The starting design is a 63-residue minibinder that rests its N-terminal loop and its first and third helices against a molybdenum cofactor sulfurase middle domain-containing protein from Alcaligenaceae.

Target sequence: MTQTAYPIDGCGALEDEDADKYQAQWLLVTPEFEPIDLDEHPALDQVSLKLHLGYLVITAPGMLRLDIVPDVLEDDESVWRTAHRDGIPFSVVDEGDLAAAWFSNYLGTPVRLAKRMPEGSKPAE

Starting binder sequence: GPKKLTRKEAEDRRLASSYYEGKEKLEKLADKNPKARKLYERYKKKKDMSALEFLKEILKILQ

Computed backbone of the complex, before any changes:
């Protein structure tokens, strides 16, 4: 049965048999790791998502295709960051410079793609 | 089920996937866009850029 989810805040729907497990998994943040104001960026409505061959495939008008791996063993603490929403902290993974460059070029302002983590998550000890 | 990738493996695999599309689009643009031609020639002859740097330059040109 096809599921509908919104994996990246402000972006288009993912329709897939496994979509629900990615609901609200990513957000866009400033370089200071605060959520961007989605009302200022209506172009995000045209960001399209699909799952293909183990990737979350991200497309938008005028852009190179961006592939990210949605299912990752988050074993690298060097990319863990603390984000803040209305002053309240939460843990994220920085998805890296390629995704950041992609969304920054698409929106015309510096942003980064962040992946939410369960509070207290760690690499295997 | 398939084994999850480490963060490093995921980054390497993602870069490889995007790299082939980016290269193909750059080759198609090289005849029409001077910046694309310059990047294509630099990449083809010298390859003094990482895959990540190459893709970032392509993104600038496609805008």
């Amino acid at each position: 049965m096809t599921q509908t989810a919104y994996p990246i805040d402000g972006c288009g729907a993912l329709e897939d048999e496994d979509a629900d497990k990615y609901q609200a998994q990513w957000l866009l943040v400033t370089p200071e790791f605060e959520p961007i104001d989605l009302d200022e960026h209506p172009a995000l409505d045209q960001v399209s998502l699909k799952l293909h061959l183990g990737y979350l495939v991200i497309t938008a008008p005028g852009m190179l295709r961006l592939d990210i791996v949605p299912d990752v063993l988050e074993d690298d603490e060097s990319v863990w960051r603390t984000a803040h929403r209305d002053g309240i902290p939460f843990s994220v993974v920085d998805e890296g410079d390629l995704a950041a460059a992609w969304f920054s070029n698409y929106l015309g302002t510096p942003v980064r793609l962040a992946k939410r983590m369960p509070e207290g998550s760690k690499p295997a000890e | 089920g398939p084994k999850k990738l480490t963060r490093k493996e995921a980054e390497d695999r993602r870069l490889a996937s995007s790299y082939y599309e980016g290269k193909e689009k750059l080759e198609k643009l090289a005849d029409k866009n001077p910046k694309a031609r310059k990047l294509y020639e630099r990449y083809k002859k010298k390859k003094d850029m990482s895959a990540l740097e190459f893709l970032k330059e392509i993104l600038k040109i496609l805008q």

The binder's loop runs along target V69, V72 and L73. On helix 1, binder R7 reaches the target's acidic E74 and E95, while binder R14, S17 and E21 follow the target stretch from L64 to I68. Helix 3 lays leucines against target L64, L98 and W102.

All structures and outcomes here are computed predictions, and real binding may differ. Each mutant is built on and compared with the best design so far, called the reference.

## Mutant 1: E21W

The predicted consequence of E21W for complex formation is a loss. Binder E21 lies against target L64 and R65 and hydrogen bonds to the R65 backbone. The mutant cannot be placed with confidence, so crowding by the large indole ring is only a possible explanation.

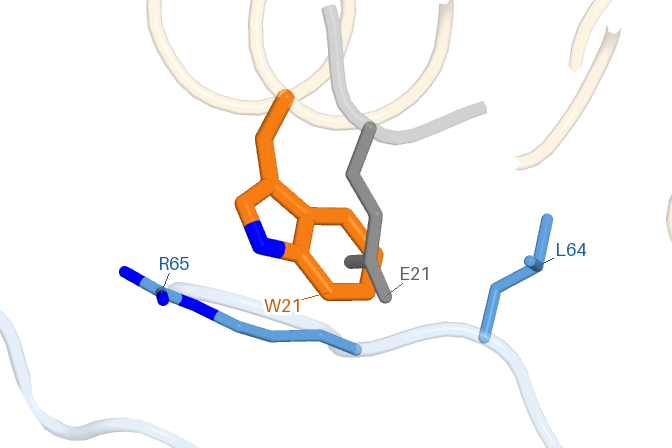
E21W beside target L64 and R65, with the old side chain in gray, the new one in orange and target residues in blue. Only one of the repeated predictions is pictured each time, with dashes for its possible hydrogen bonds; only those that persist from model to model count as bonds in the text.

## Mutant 2: R7K

R7K is expected to weaken binding. Binder R7 forms salt bridges with target E74 and E95, and no reliable pose emerges with lysine. Since the positive charge is kept, arginine's longer reach and broad guanidinium group probably matter.

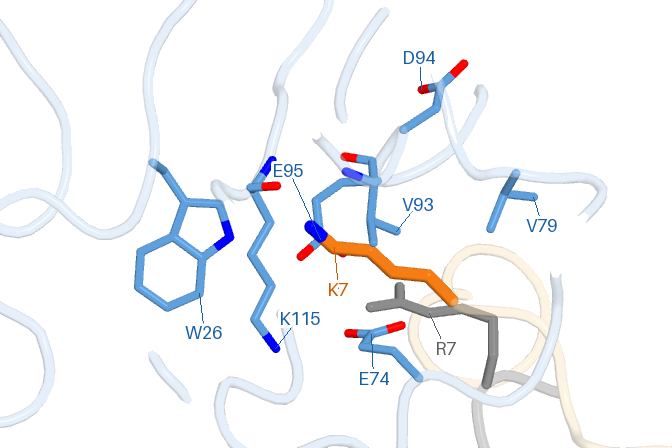
R7K laid onto the earlier design's pose, among target E74, V79, V93, E95 and K115.

## Mutant 3: S17P

In a word, the prediction for S17P is worse, and by a wide margin. Binder S17 touches target Y55 and hydrogen bonds to target D67, whereas the mutant's placement is uncertain. Proline lacks the backbone NH that a helix relies on, so it likely distorts helix 1.

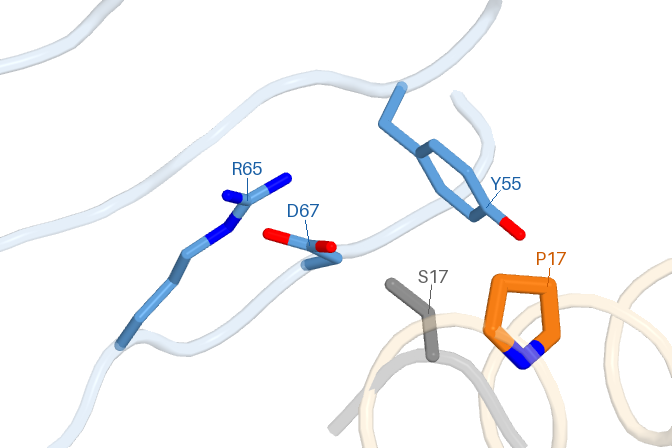
S17P with target Y55, R65 and D67.

## Mutant 4: K25M

The modelled grip of the K25M mutant neither tightens nor loosens appreciably. Methionine leans on target L64 as lysine does, suggesting that either long side chain can supply this contact. Binder S17 stops packing against target D67, at no evident net cost. The starting design remains the reference.

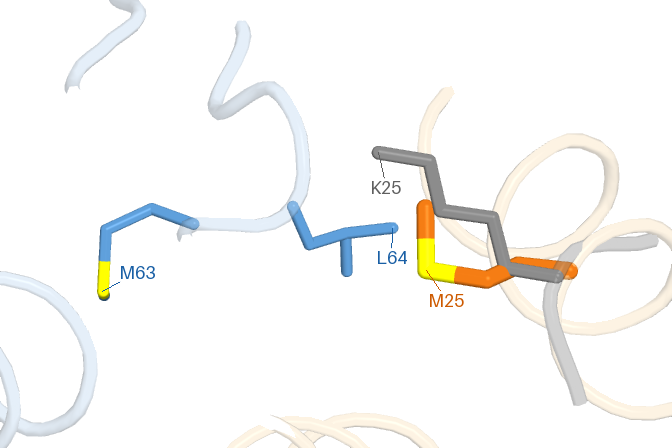
K25M next to target M63 and L64.

## Mutant 5: S17A

The predicted affinity with S17A roughly equals that of the reference, and the edit is not kept. Alanine gives up the hydrogen bond to target D67 and only grazes that residue and target Y55. The serine hydroxyl therefore seems dispensable, which supports reading the proline result as a backbone problem.

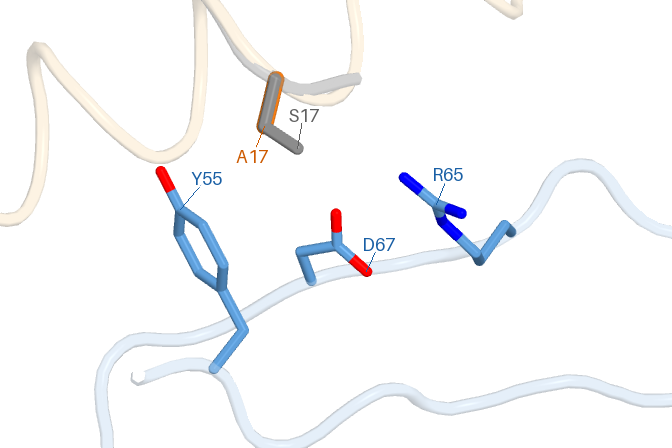
S17A near target Y55, R65 and D67.

## Mutant 6: T6K+A10S

For T6K+A10S, the computed effect on complex formation is a loss. In the reference, binder T6 touches target D75, and binder A10 sits against target V69 and V72. The mutant has no dependable pose. A hydroxyl may suit those nonpolar valines poorly, but either edit could be responsible.

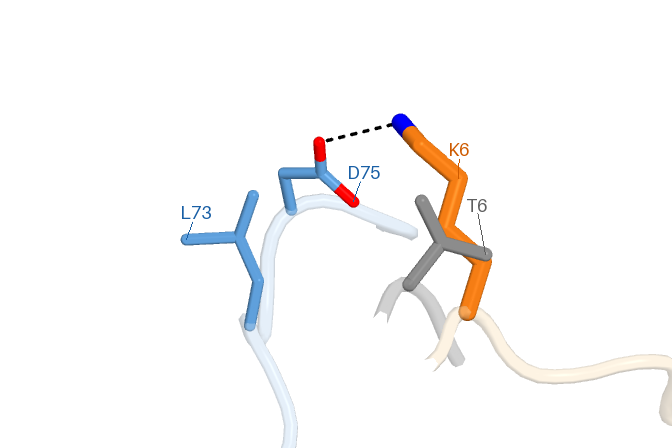
T6K with target L73 and D75.

## Mutant 7: S17I+E21D

S17I+E21D is expected to improve binding, and this mutant becomes the reference. Isoleucine loses serine's hydrogen bond to target D67 but offers target Y55 a larger nonpolar surface. The shorter aspartate scarcely reaches target L64 and R65, dropping the bond to the R65 backbone. Binder R13 also loses its backbone hydrogen bond to target Y55. Better packing on the tyrosine may outweigh these losses, though neither edit can be credited alone.

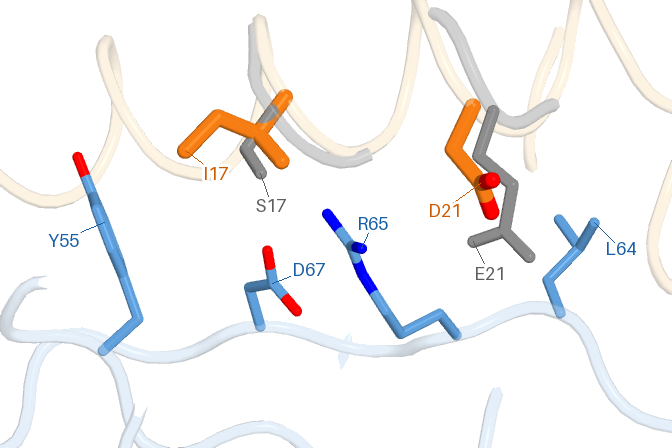
S17I+E21D with target Y55, L64, R65 and D67.

## Mutant 8: K4Y+R14W

Summed up briefly, the prediction for K4Y+R14W is much worse. In the reference, binder K4 rests on target V72 and L73. Binder R14 lies along target D67 and I68 and holds target E95 by a salt bridge and a hydrogen bond to its backbone. The mutant finds no convincing placement. Tryptophan may be too bulky here, but its effect cannot be separated from that of K4Y.

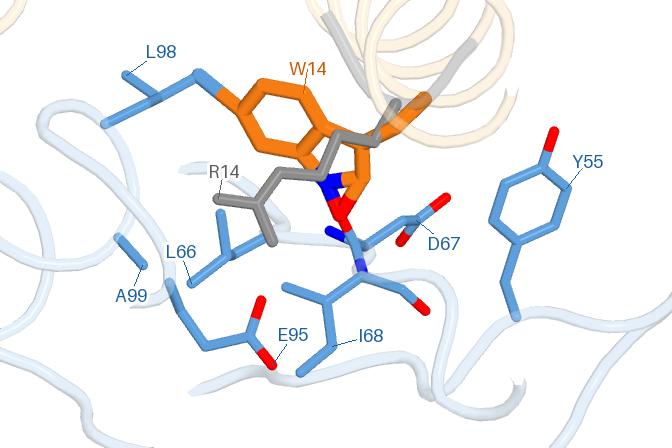
R14W among target Y55, D67, I68, E95 and L98.

## Mutant 9: R14N

With R14N, the modelled grip on the target tightens, and the edit is carried forward. Asparagine gives up arginine's links to target E95, stays against target I68 and hydrogen bonds to the backbone of target V69. A short polar side chain that meets the nearby backbone may cost less to hold in place than a long, flexible one.

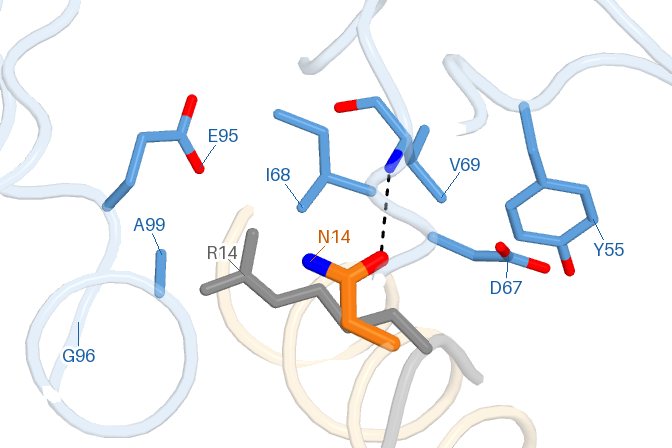
R14N with target D67, I68, V69 and E95.

## Mutant 10: S18A

The predicted affinity with S18A exceeds that of the reference, so this edit is kept too. Binder S18 only skims target R65, L66, D67 and L98, whereas alanine settles against L98, although binder L55 loses its contact with that leucine. Alanine plausibly suits this nonpolar neighbor better, and it also favors a helix more than serine does.

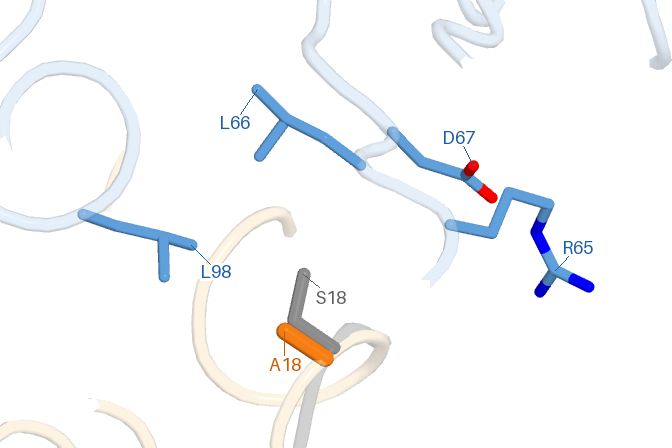
S18A near target R65, L66, D67 and L98.

## Mutant 11: T6S

T6S makes no clear difference to predicted complex formation, and the reference stands. Threonine rests against target D75, while serine only brushes target V72, L73 and D75. Binder Q63 also loses its hydrogen bond to the backbone of target N105. Neither lost contact appears decisive.

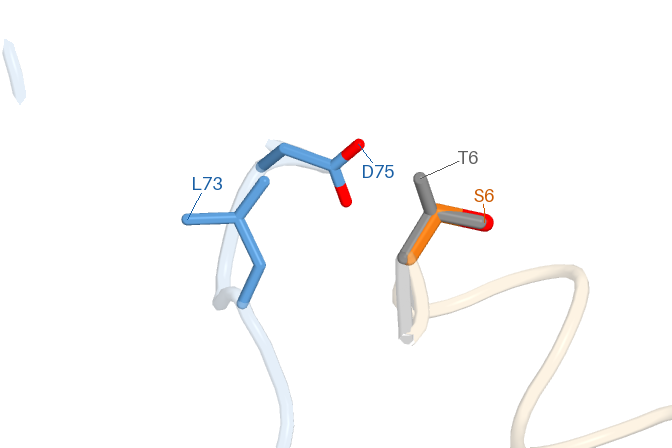
T6S beside target L73 and D75.

## Mutant 12: A18W

A18W is expected to weaken binding greatly. Tryptophan keeps alanine's contact with target L98 and adds target L64, while binder R7 and R13 gain contacts with target L73 and Y55, respectively. On helix 3, however, binder L52 leaves target D97 and L98, and binder K56 leaves target A101. The large ring probably wedges that helix away from the target.

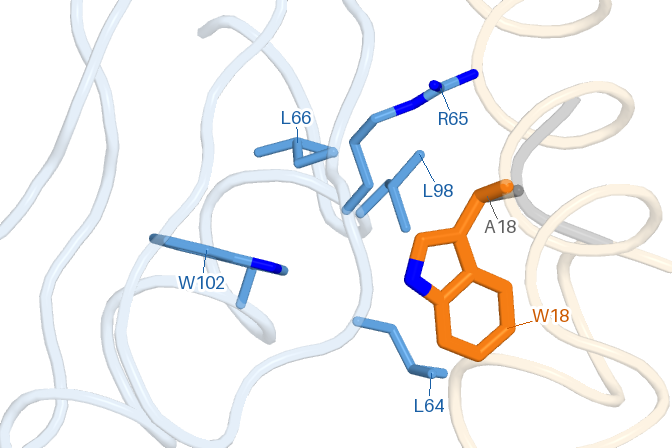
A18W among target L64, L66, L98 and W102.

## Mutant 13: N14S

In a word, the prediction for N14S is neutral, so asparagine stays. Serine trades the contacts with target I68 and V69 for a hydrogen bond to the backbone of target D67. Elsewhere, binder R13 meets target Y55, binder D21 bonds to the target R65 backbone, and binder K25 leaves target L64. Either small polar residue seems able to find a backbone partner here.

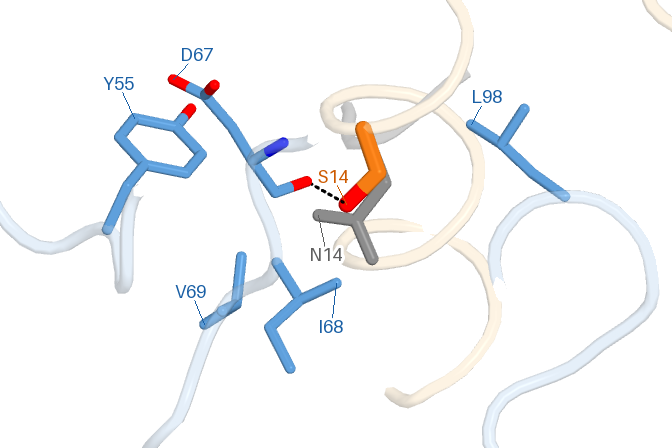
N14S with target D67, I68 and V69.

## Mutant 14: R7Y

The modelled grip of the R7Y mutant loosens sharply. Tyrosine contacts target V72, D76, V79 and V93 and hydrogen bonds to target E74, but arginine's salt bridges to target E74 and E95 are gone. Binder A10 also parts from target V72. Packing apparently cannot replace charge pairing in this acidic patch.

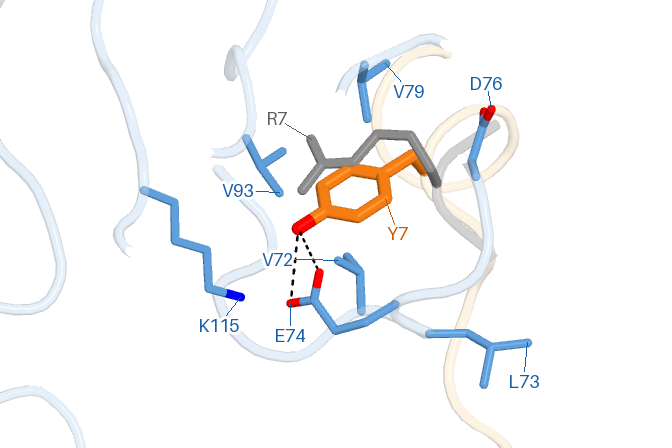
R7Y among target V72, E74, D76, V79 and V93.

## Mutant 15: R7K+D21S

The predicted affinity with R7K+D21S trails far behind that of the reference. Lysine keeps target V72 and the E95 salt bridge but loses target E74, D75, D76 and V79. Serine, like the aspartate it replaces, hardly meets the target. Binder T6, A18 and K56 lose contacts, while binder L26 gains one with target L64. Because R7K is unfavorable alone in the starting design, it likely contributes, though D21S may too.

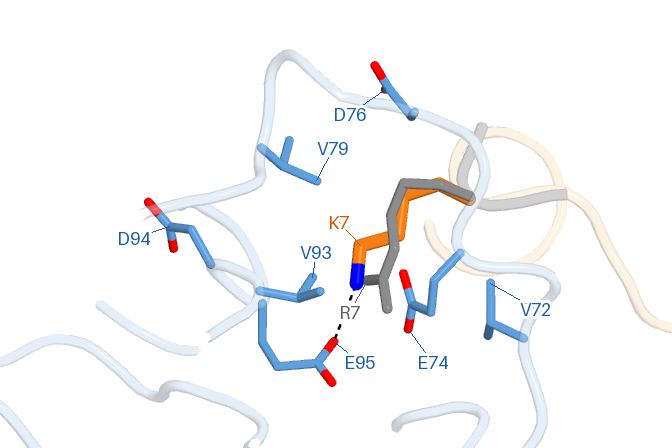
R7K with target V72, E74, D76, V79 and E95.

## Mutant 16: R7Q+I17F

For R7Q+I17F, the computed effect on complex formation is a large loss. Glutamine touches target V79 and V93 and hydrogen bonds to target E95, but cannot form salt bridges. Phenylalanine lies on target R65 and D67, giving up isoleucine's contact with target Y55. Binder R13 picks up that tyrosine, while binder L5, T6 and A10 lose contacts. The missing charge is a plausible cause, although the edits are not separated.

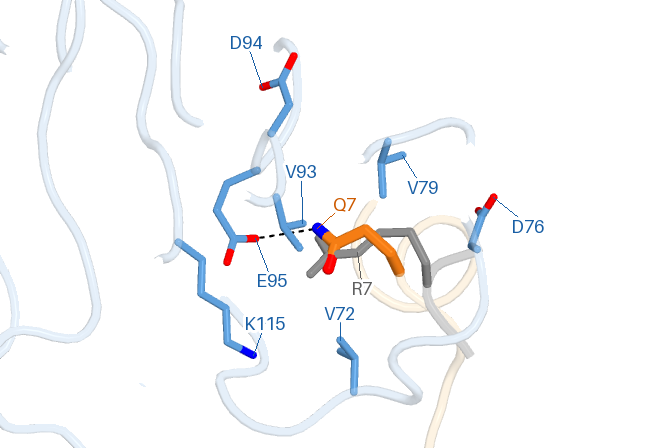
R7Q near target V72, V79, V93 and E95.

## Mutant 17: L15I

L15I is expected to leave binding about as it is, and is not carried forward. Both side chains only graze target L98. Binder L55 regains contact with that leucine as binder A18 loses it, which suggests a small rearrangement with little net effect.

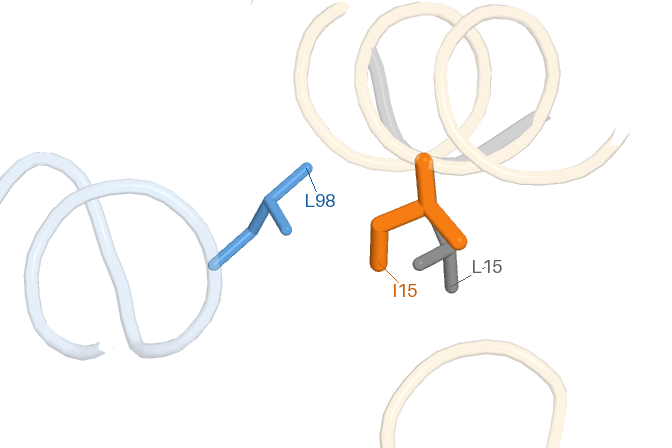
L15I beside target L98.

## Mutant 18: R7K+R13K

Put briefly, the prediction for R7K+R13K is far worse. In the reference, binder R7 pairs with target E74 and E95, while binder R13 makes only glancing contact with target Y55. The mutant yields no trustworthy pose. The result fits the other replacements of R7, but the contacts do not reveal what R13K contributes.

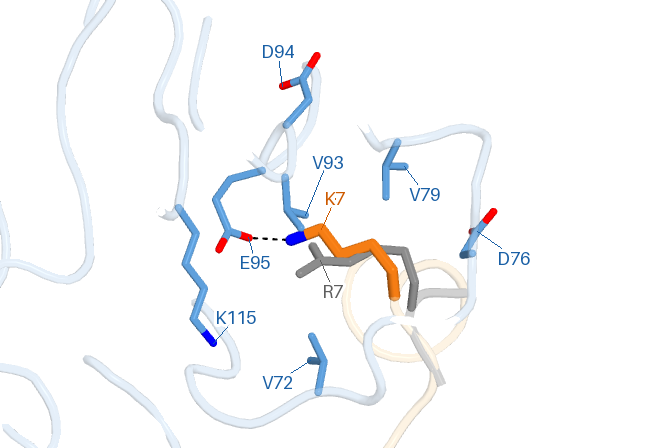
R7K among target V72, D76, V79, E95 and K115.

## The resulting design

The best design is mutant 10, which carries R14N+S17I+S18A+E21D. It is predicted to bind far better than the starting design, with a confidently modelled interface.

Final binder sequence: GPKKLTRKEAEDRNLAIAYYDGKEKLEKLADKNPKARKLYERYKKKKDMSALEFLKEILKILQ

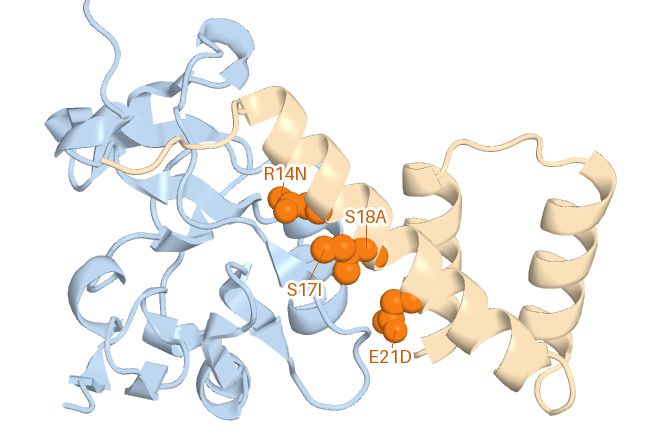
The whole final complex, with the target in pale blue, the binder in pale orange and side chains that differ from the start as orange spheres.

The predictions favor arginine at binder position 7, where it bridges target E74 and E95. Further along helix 1, they favor a small polar residue at 14, asparagine or serine, that can bond to the target backbone, and alanine at 18 against target L98. Isoleucine at 17, on target Y55 and D67, and aspartate at 21 are supported only as a pair.

The rest of the modelled interface relies largely on nonpolar packing. Binder L5 and A10 meet target V69, and binder L52, I58, L59 and L62 cover the patch formed by target L64, L98, A101 and W102. None of these binder residues is edited alone, so the case for keeping them rests mainly on their contacts. T6S, L15I and K25M appear tolerated.

The predictions argue against proline at binder position 17, tryptophan at 18 or 21, and replacing R7, even with a lysine that keeps its charge.